The starting design is a 66-residue minibinder that rests two helices against a DUF2846 domain-containing protein from Pseudoalteromonas. All structures and binding effects described here are inferred by computation, and none has been measured.

Target sequence: MTKHLITLLLLCNLFACAMSPFNNDIKQGHFRIENTSYDNNQGRKEYVYLMCHKHKPATWVTARQYPAGKHNIWVKATYQEANNHNSYQVAFANFNLTLPAGGNYQLAHTIHDESISIWLQDINTLSAKSEVITAKLTRNNIANSTKLINQCKQGTV

Starting binder: QNSGYSREEIILIVISAKRRIAQTKQELQALYDEGDDSDEDQDAKKKLRTKLKSYKRILREDQAEL

The two are predicted to dock like this:
């Protein structure tokens, strides 16, 4: 009787974990950050992603994991409307965060006026786990390429 | 639910939930329009439906706190 009740409770807990739609495969001692993309039906494309990996500029991927602790992380945002290369804009944000092992996060953003607000949130609750950084969306230029390289060398990822 | 979050924190949650709902609906619609009956396509639809339910619950609960 008591044995079956305990077994049933354990099964309920396992079933609840299996229902999560998010990747929970996080390396021991690490946290995970998921990048964000948005593509509306009108062709507007918005990307917010970890700018650096292994101290070099990185391309967009779904997610990355890093050892828990203190981090200096650069985030890049891009905005473009379909079929209009002149609409391409970028923004940058620098986060200084201390993140625990097992944390599963995603980048969040909102665009207003000619600015983008960026923050890190818990992937399950959407609660903010960083300050909100607001940056102006501007046209990309040659100086950005050199700045990215230097910023990635100075960050922790 | 009583989140224990400040009003500013709840506002950010609500903003994010609305955007993620819209994005998830678009992704799900794309799978219905262009997908097939493969196991991979069916699994993707199931994950998106589960995400959508989760975001809608968060929006409903946290928006009520405002």
């Amino acid at each position: 009787m008591t044995k079956h009740l305990i077994t049933l409770l354990l099964l309920c807990n396992l079933f609840a974990c299996a229902m999560s739609p998010f990747n929970n495969d996080i390396k021991q001692g690490h946290f995970r950050i998921e990048n964000t993309s948005y593509d509306n039906n009108q062709g507007r494309k918005e990307y917010v992603y970890l700018m650096c990996h292994k101290h070099k500029p990185a391309t967009w991927v779904t997610a990355r994991q890093y050892p828990a602790g203190k981090h200096n992380i650069w985030v890049k945002a891009t905005y473009q409307e379909a079929n209009n290369h002149n609409s391409y804009q970028v923004a940058f944000a620098n986060f200084n965060l201390t993140l625990p092992a097992g944390g599963n996060y995603q980048l969040a953003h909102t665009i207003h006026d000619e600015s983008i607000s960026i923050w890190l949130q818990d992937i399950n609750t959407l609660s903010a786990k960083s300050e909100v950084i607001t940056a102006k969306l501007t046209r990309n230029n040659i100086a950005n390429s050199t700045k990215l390289i230097n910023q990635c060398k100075q960050g922790t990822v | 639910q009583n989140s224990g979050y400040s009003r500013e924190e709840i506002i950010l949650i609500v903003i994010s939930a609305k955007r993620r709902i819209a994005q998830t609906k678009q992704e799900l619609q794309a799978l219905y329009d262009e997908g097939d009956d493969s196991d991979e396509d069916q699994d993707a639809k199931k994950k998106l439906r589960t995400k959508l339910k989760s975001y809608k619950r968060i929006l409903r609960e946290d928006q009520a706190e405002l």

Helix 1 lies mainly across the target's strands. Its L12 contacts target W119 and V132, I13 meets target L126 and S127, and I15 meets target T110. A polar stretch follows, comprising binder S16, R19, R20, Q23 and Q26. On helix 2, T50, K51, Y55 and I58 cover the target loops bearing P21, F22, T125 and L126. This design is the initial lead.

The first candidate carries Q26K, and predicted affinity increases. The helix 1 glutamine rests against target N40. Lysine instead lies along target D39, forms a salt bridge with it and hydrogen-bonds to the backbone of D39 and N40. A positive charge beside the acidic side chain plausibly explains the gain, and Q26K is carried forward.

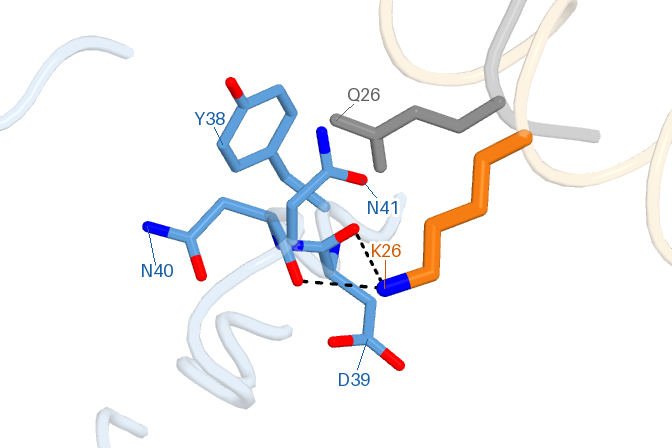
Q26K beside target Y38, D39, N40 and N41, with the old side chain in gray, the new one in orange and target residues in blue. Here and below, any dashes link polar atoms that lie close in one sampled model; the text counts only contacts that most of the models share.

K47Y, on helix 2, is strongly disfavored by the calculation. The lysine has no steady target contact, whereas tyrosine meets target P21 and hydrogen-bonds to target E34. These added contacts do not explain the decline, and the current lead is retained.

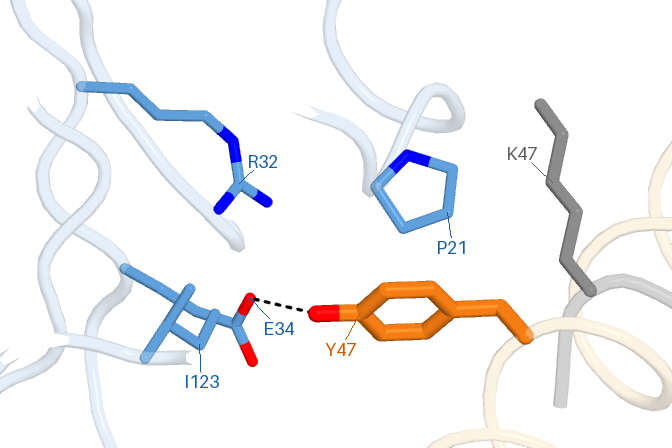
K47Y with target P21, R32, E34 and I123.

With K51F, also on helix 2, predicted affinity decreases sharply. Lysine lies against target P21 and F22, while phenylalanine keeps only F22. The binder shifts, and although its Y55 gains a hydrogen bond to the backbone of target I123, its R20 loses those to target T36, L107 and Q121. The rigid ring may fit only at the expense of the other helix.

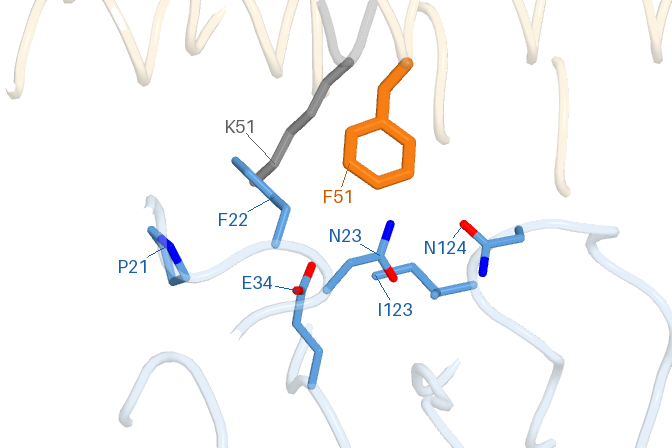
K51F among target P21, F22, E34 and I123.

The helix 1 mutation L12E is far inferior by the score. Leucine sits on the hydrophobic patch formed by target W119 and V132, and the glutamate variant cannot be placed reliably on the target. The cost of burying a charge against nonpolar side chains is a likely cause.

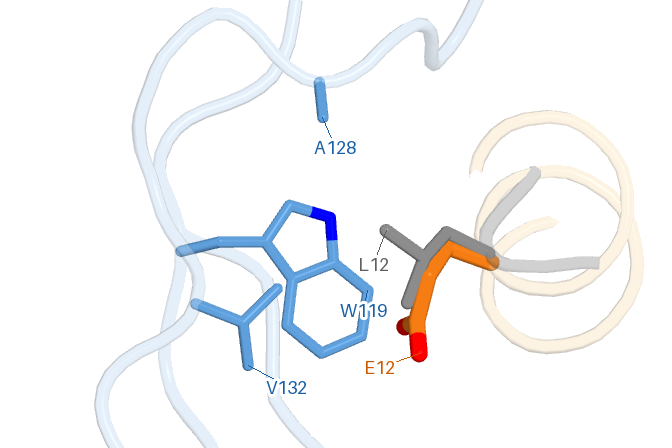
L12E overlaid on the earlier design's pose, near target W119, A128 and V132.

R19I produces a large decrease in predicted affinity. In the current lead, this helix 1 arginine forms a salt bridge with target E46, hydrogen-bonds to the side chain and backbone of target H109, and contacts target Y38 and T110. Isoleucine only grazes H109 and T110, and the salt bridge from binder K26 to target D39 also disappears. The site appears to need arginine's reach and charged, hydrogen-bonding tip.

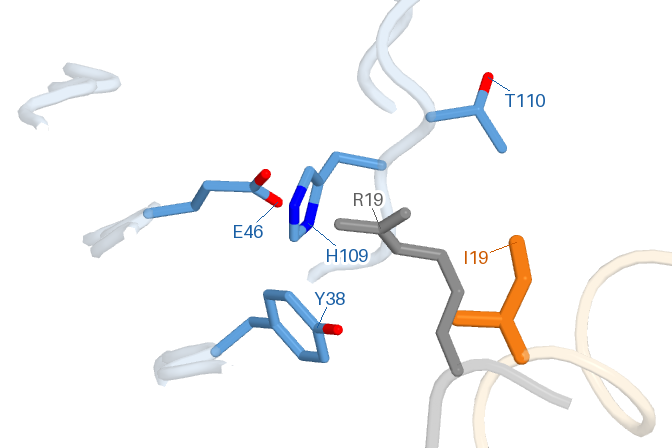
R19I with target Y38, E46, H109 and T110.

On helix 2, Y55L is heavily disfavored by the calculation. Tyrosine spans target F22 and L126, which belong to separate loops, and with leucine no dependable binding arrangement emerges. Hydrophobicity alone seems insufficient, perhaps because bridging the loops takes a broad ring.

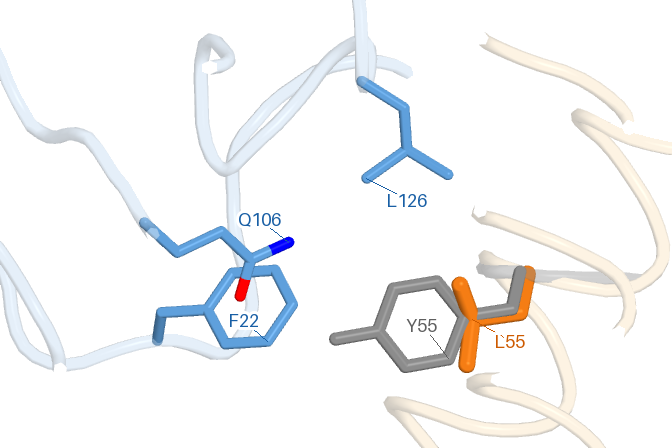
Y55L superimposed on the earlier design's pose, with target F22, Q106 and L126.

For I13Q, predicted affinity decreases markedly. The helix 1 isoleucine contacts target L126 and S127, but glutamine retains only L126 and the binder moves. Binder R20 trades its hydrogen bonds to target T36 and L107 for a salt bridge with target E34, binder Y55 bonds to the backbone of target I123, and binder L12 leaves target V132. A polar amide probably seats the helix less well against the target's leucine.

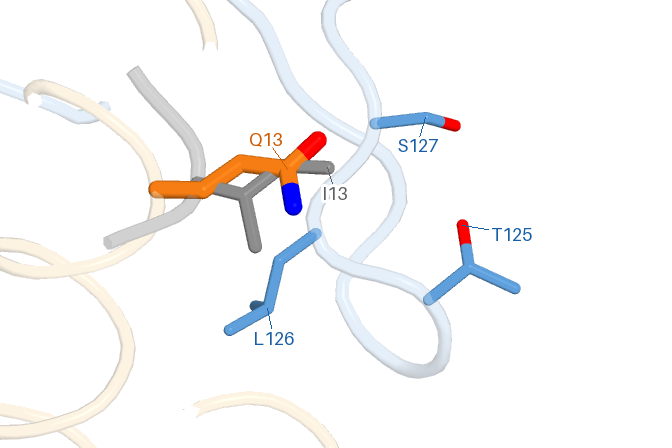
I13Q beside target T125, L126 and S127.

The Q23K candidate is inferior to the current lead by the score. Glutamine, on helix 1, contacts target Y38 and hydrogen-bonds to the backbone of target D39. Lysine bonds to the backbone of target S37 instead, and binder K26 no longer lies against D39. The new bond apparently does not repay those losses.

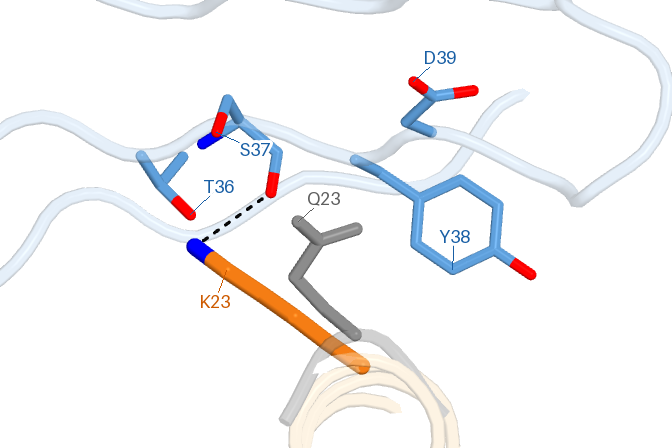
Q23K along target T36, S37, Y38 and D39.

L12I is strongly disfavored by the calculation. Isoleucine preserves the contact with target W119 but loses target V132. Since the two side chains match in size and are both nonpolar, shape is the likely issue: leucine branches farther from the backbone and may cover the patch more fully.

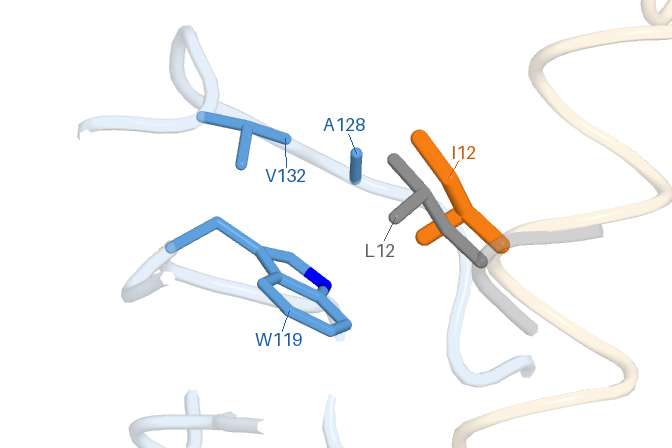
L12I facing target W119, A128 and V132.

With K51Q, predicted affinity decreases steeply. Glutamine still meets target P21 and F22, so the local contacts offer little explanation. Elsewhere, binder Y55 gains a bond to the backbone of target I123, but binder L12 loses target V132, R20 loses its bond to target Q121, and K26 stops resting on target D39. As with phenylalanine, the change seems to propagate to helix 1.

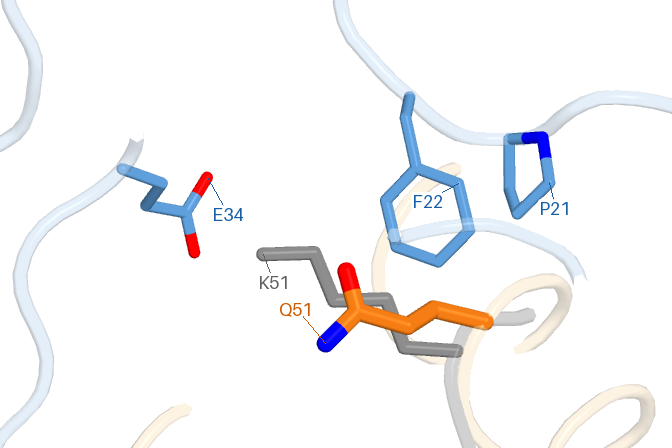
K51Q with target P21, F22 and E34.

Q23R is far inferior by the score. Glutamine's contacts with target Y38 and the D39 backbone give way to a complex that cannot be modelled with confidence. Together with the lysine result, this suggests that a long, positive side chain fits poorly here.

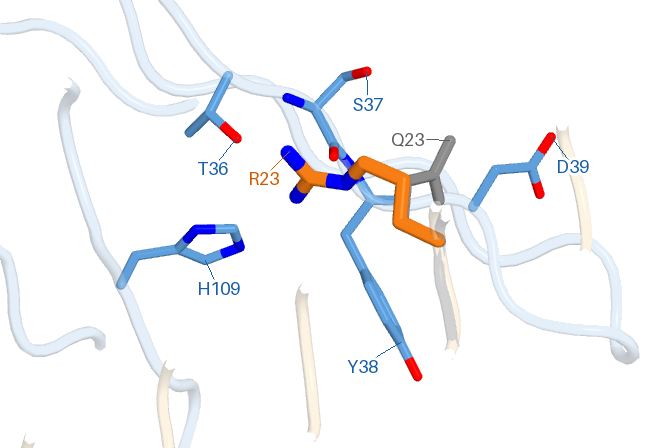
Q23R laid onto the earlier design's pose, near target S37, Y38, D39 and E46.

Predicted affinity decreases with R20M. The helix 1 arginine hydrogen-bonds to target T36, Q121 and the L107 backbone while lying against target Q106. Methionine only brushes Q106, and binder L12 loses target V132. The decline probably reflects methionine's inability to donate side-chain hydrogen bonds. The current lead still carries Q26K alone.

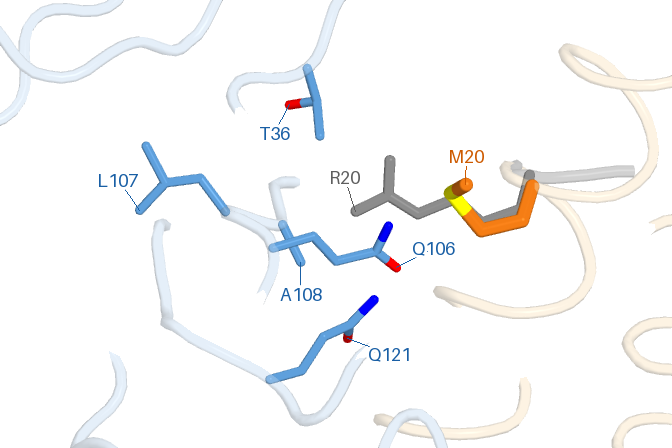
R20M among target T36, Q106, L107 and Q121.

A22V, on helix 1, is favored by the calculation. Alanine scarcely reaches target Y38, whereas valine settles against it, and neighboring binder Q23 gains contact with target S37. The larger nonpolar side chain plausibly fills space beside the aromatic ring. The current lead becomes A22V/Q26K.

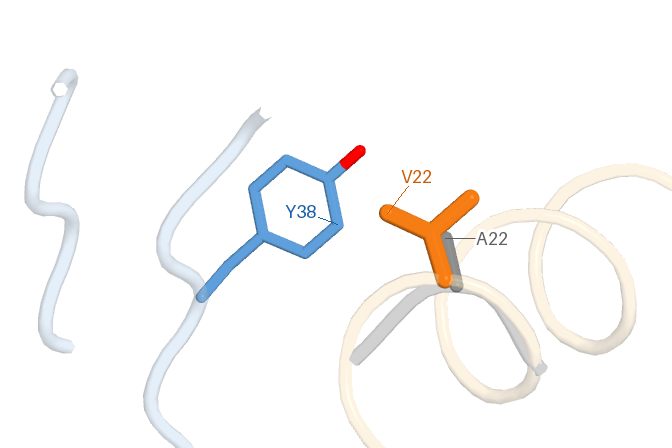
A22V next to target Y38.

When K47Y is applied to this lead, predicted affinity again decreases greatly. Tyrosine turns a marginal contact with target P21 into a fuller one, and binder K26 gains a bond to the backbone of target D39. However, binder K51 loses P21, L12 loses target V132, and R19 loses target T110. The ring may disturb the surrounding fit, though no such losses accompany the earlier K47Y candidate, so the cause remains uncertain.

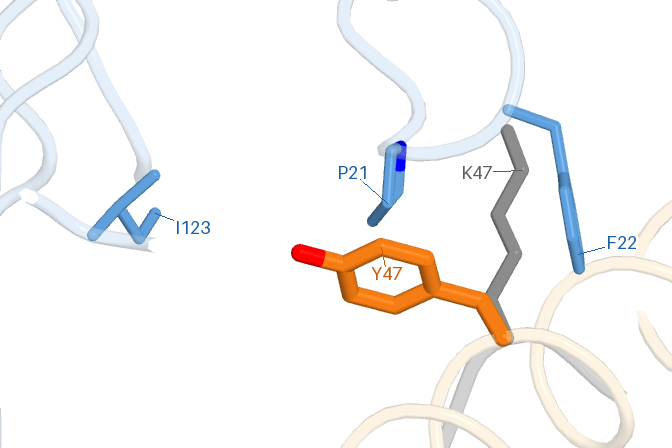
K47Y with the old binder laid onto the new pose, beside target P21, F22 and I123.

The I58S candidate is much inferior by the score. Isoleucine on helix 2 covers target T125 and L126, and the serine variant has no reliable placement. A small hydroxyl side chain presumably offers too little nonpolar surface to hold this loop.

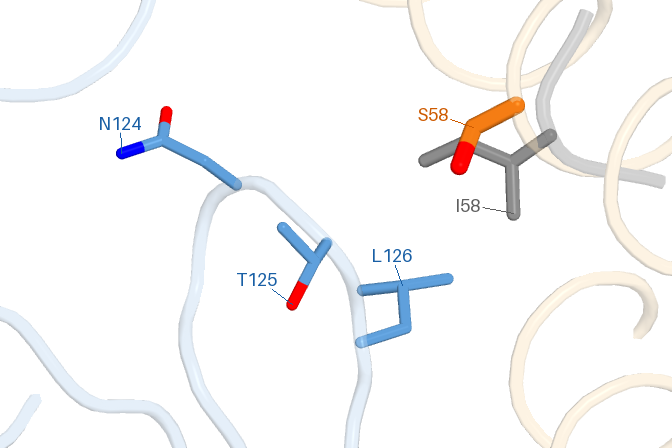
I58S overlaid on the earlier design's pose, with target N124, T125 and L126.

Y5L leaves predicted affinity essentially unchanged. Tyrosine, in the loop before helix 1, rests on target S127, which leucine only skims. That contact appears to contribute little, and the current lead keeps its tyrosine.

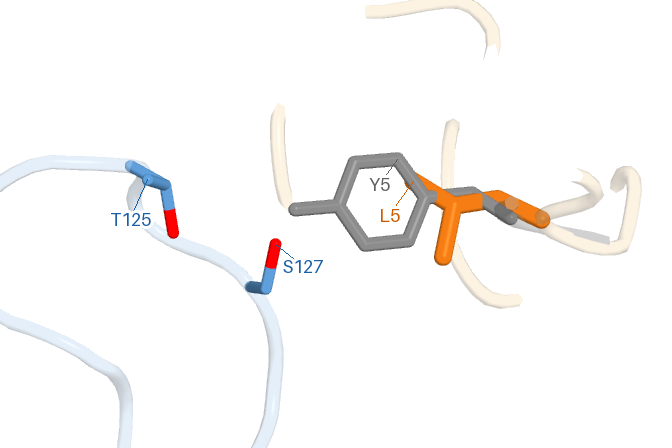
Y5L near target T125 and S127.

D62Y, on helix 2, is superior by the score. Neither aspartate nor tyrosine makes a steady target contact, so the contacts do not account for the gain. An effect on helix stability or overall charge is possible but untested. The current lead becomes A22V/Q26K/D62Y.

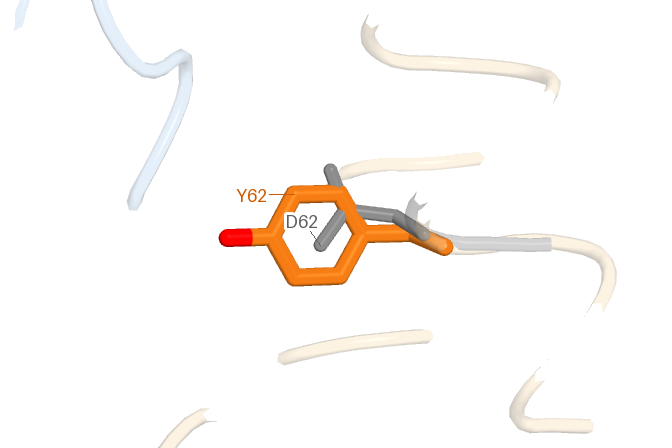
D62Y, with no target residue close enough to be drawn.

Q23E is disfavored by the calculation. Glutamate keeps the contact with target Y38 but loses target S37 and the hydrogen bond to the D39 backbone. Binder K26 meanwhile switches its backbone bond from target N40 to D39. Glutamate resembles glutamine in shape, so the missing amide donor or a negative charge near D39 may be responsible.

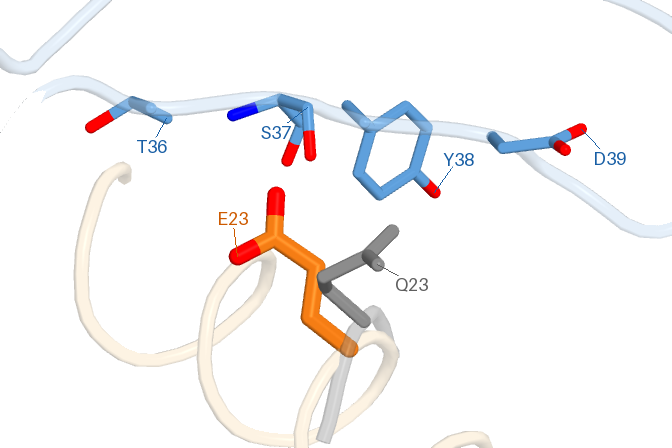
Q23E along target T36, S37, Y38 and D39.

With Q23R on the current lead, predicted affinity decreases sharply, as it does on the earlier background. Glutamine engages target S37, Y38 and the D39 backbone, while the arginine variant again yields no trustworthy arrangement. The repetition supports a poor fit at this position, and the mutation is not kept.

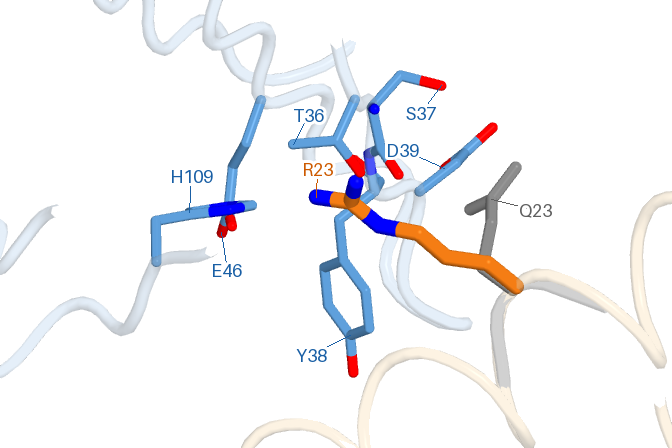
Q23R superimposed on the earlier design's pose, with target S37, Y38, D39, E46 and H109.

The best design overall is A22V/Q26K/D62Y, which is far superior to the starting design by the score and has a confidently predicted interface.

Final binder: QNSGYSREEIILIVISAKRRIVQTKKELQALYDEGDDSDEDQDAKKKLRTKLKSYKRILREYQAEL

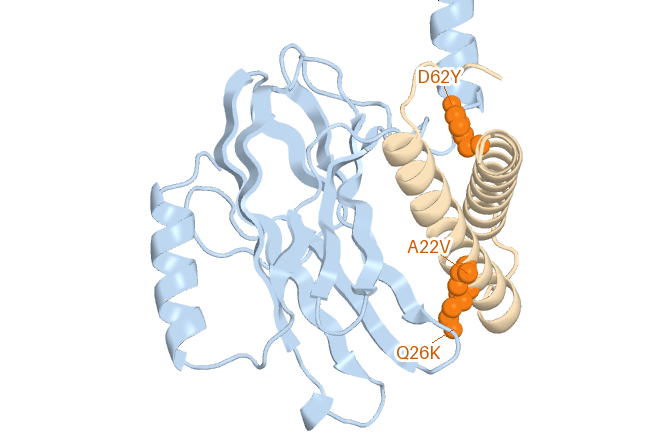
The whole final complex, with the target in pale blue, the binder in pale orange and the side chains of A22V/Q26K/D62Y as orange spheres.

Against this target, the predictions favor well-fitted hydrophobic anchors beside a polar network. The binder's anchors are L12 on target W119 and V132, I13 and I58 around target L126, and aromatic Y55 between target F22 and L126. The network calls for arginine at binder position 19, facing target E46 and H109, and at position 20, facing target T36, Q106, L107 and Q121. Along target S37 to N40, the favored binder residues are a nonpolar valine at 22, a neutral glutamine at 23 and a positive lysine at 26. Lysine is also preferred at binder positions 47 and 51, near target P21, and tyrosine at 62 is favored without an evident contact. Binder I15, S16 and T50 touch the target but are untested, while position 5 tolerates leucine.

The calculations argue against making the anchors polar, shrinking or reshaping them, replacing the arginines with nonpolar residues, and charging position 23. They also disfavor tyrosine at 47 and either phenylalanine or glutamine at 51, so gaining or preserving a local contact does not by itself ensure that predicted affinity holds.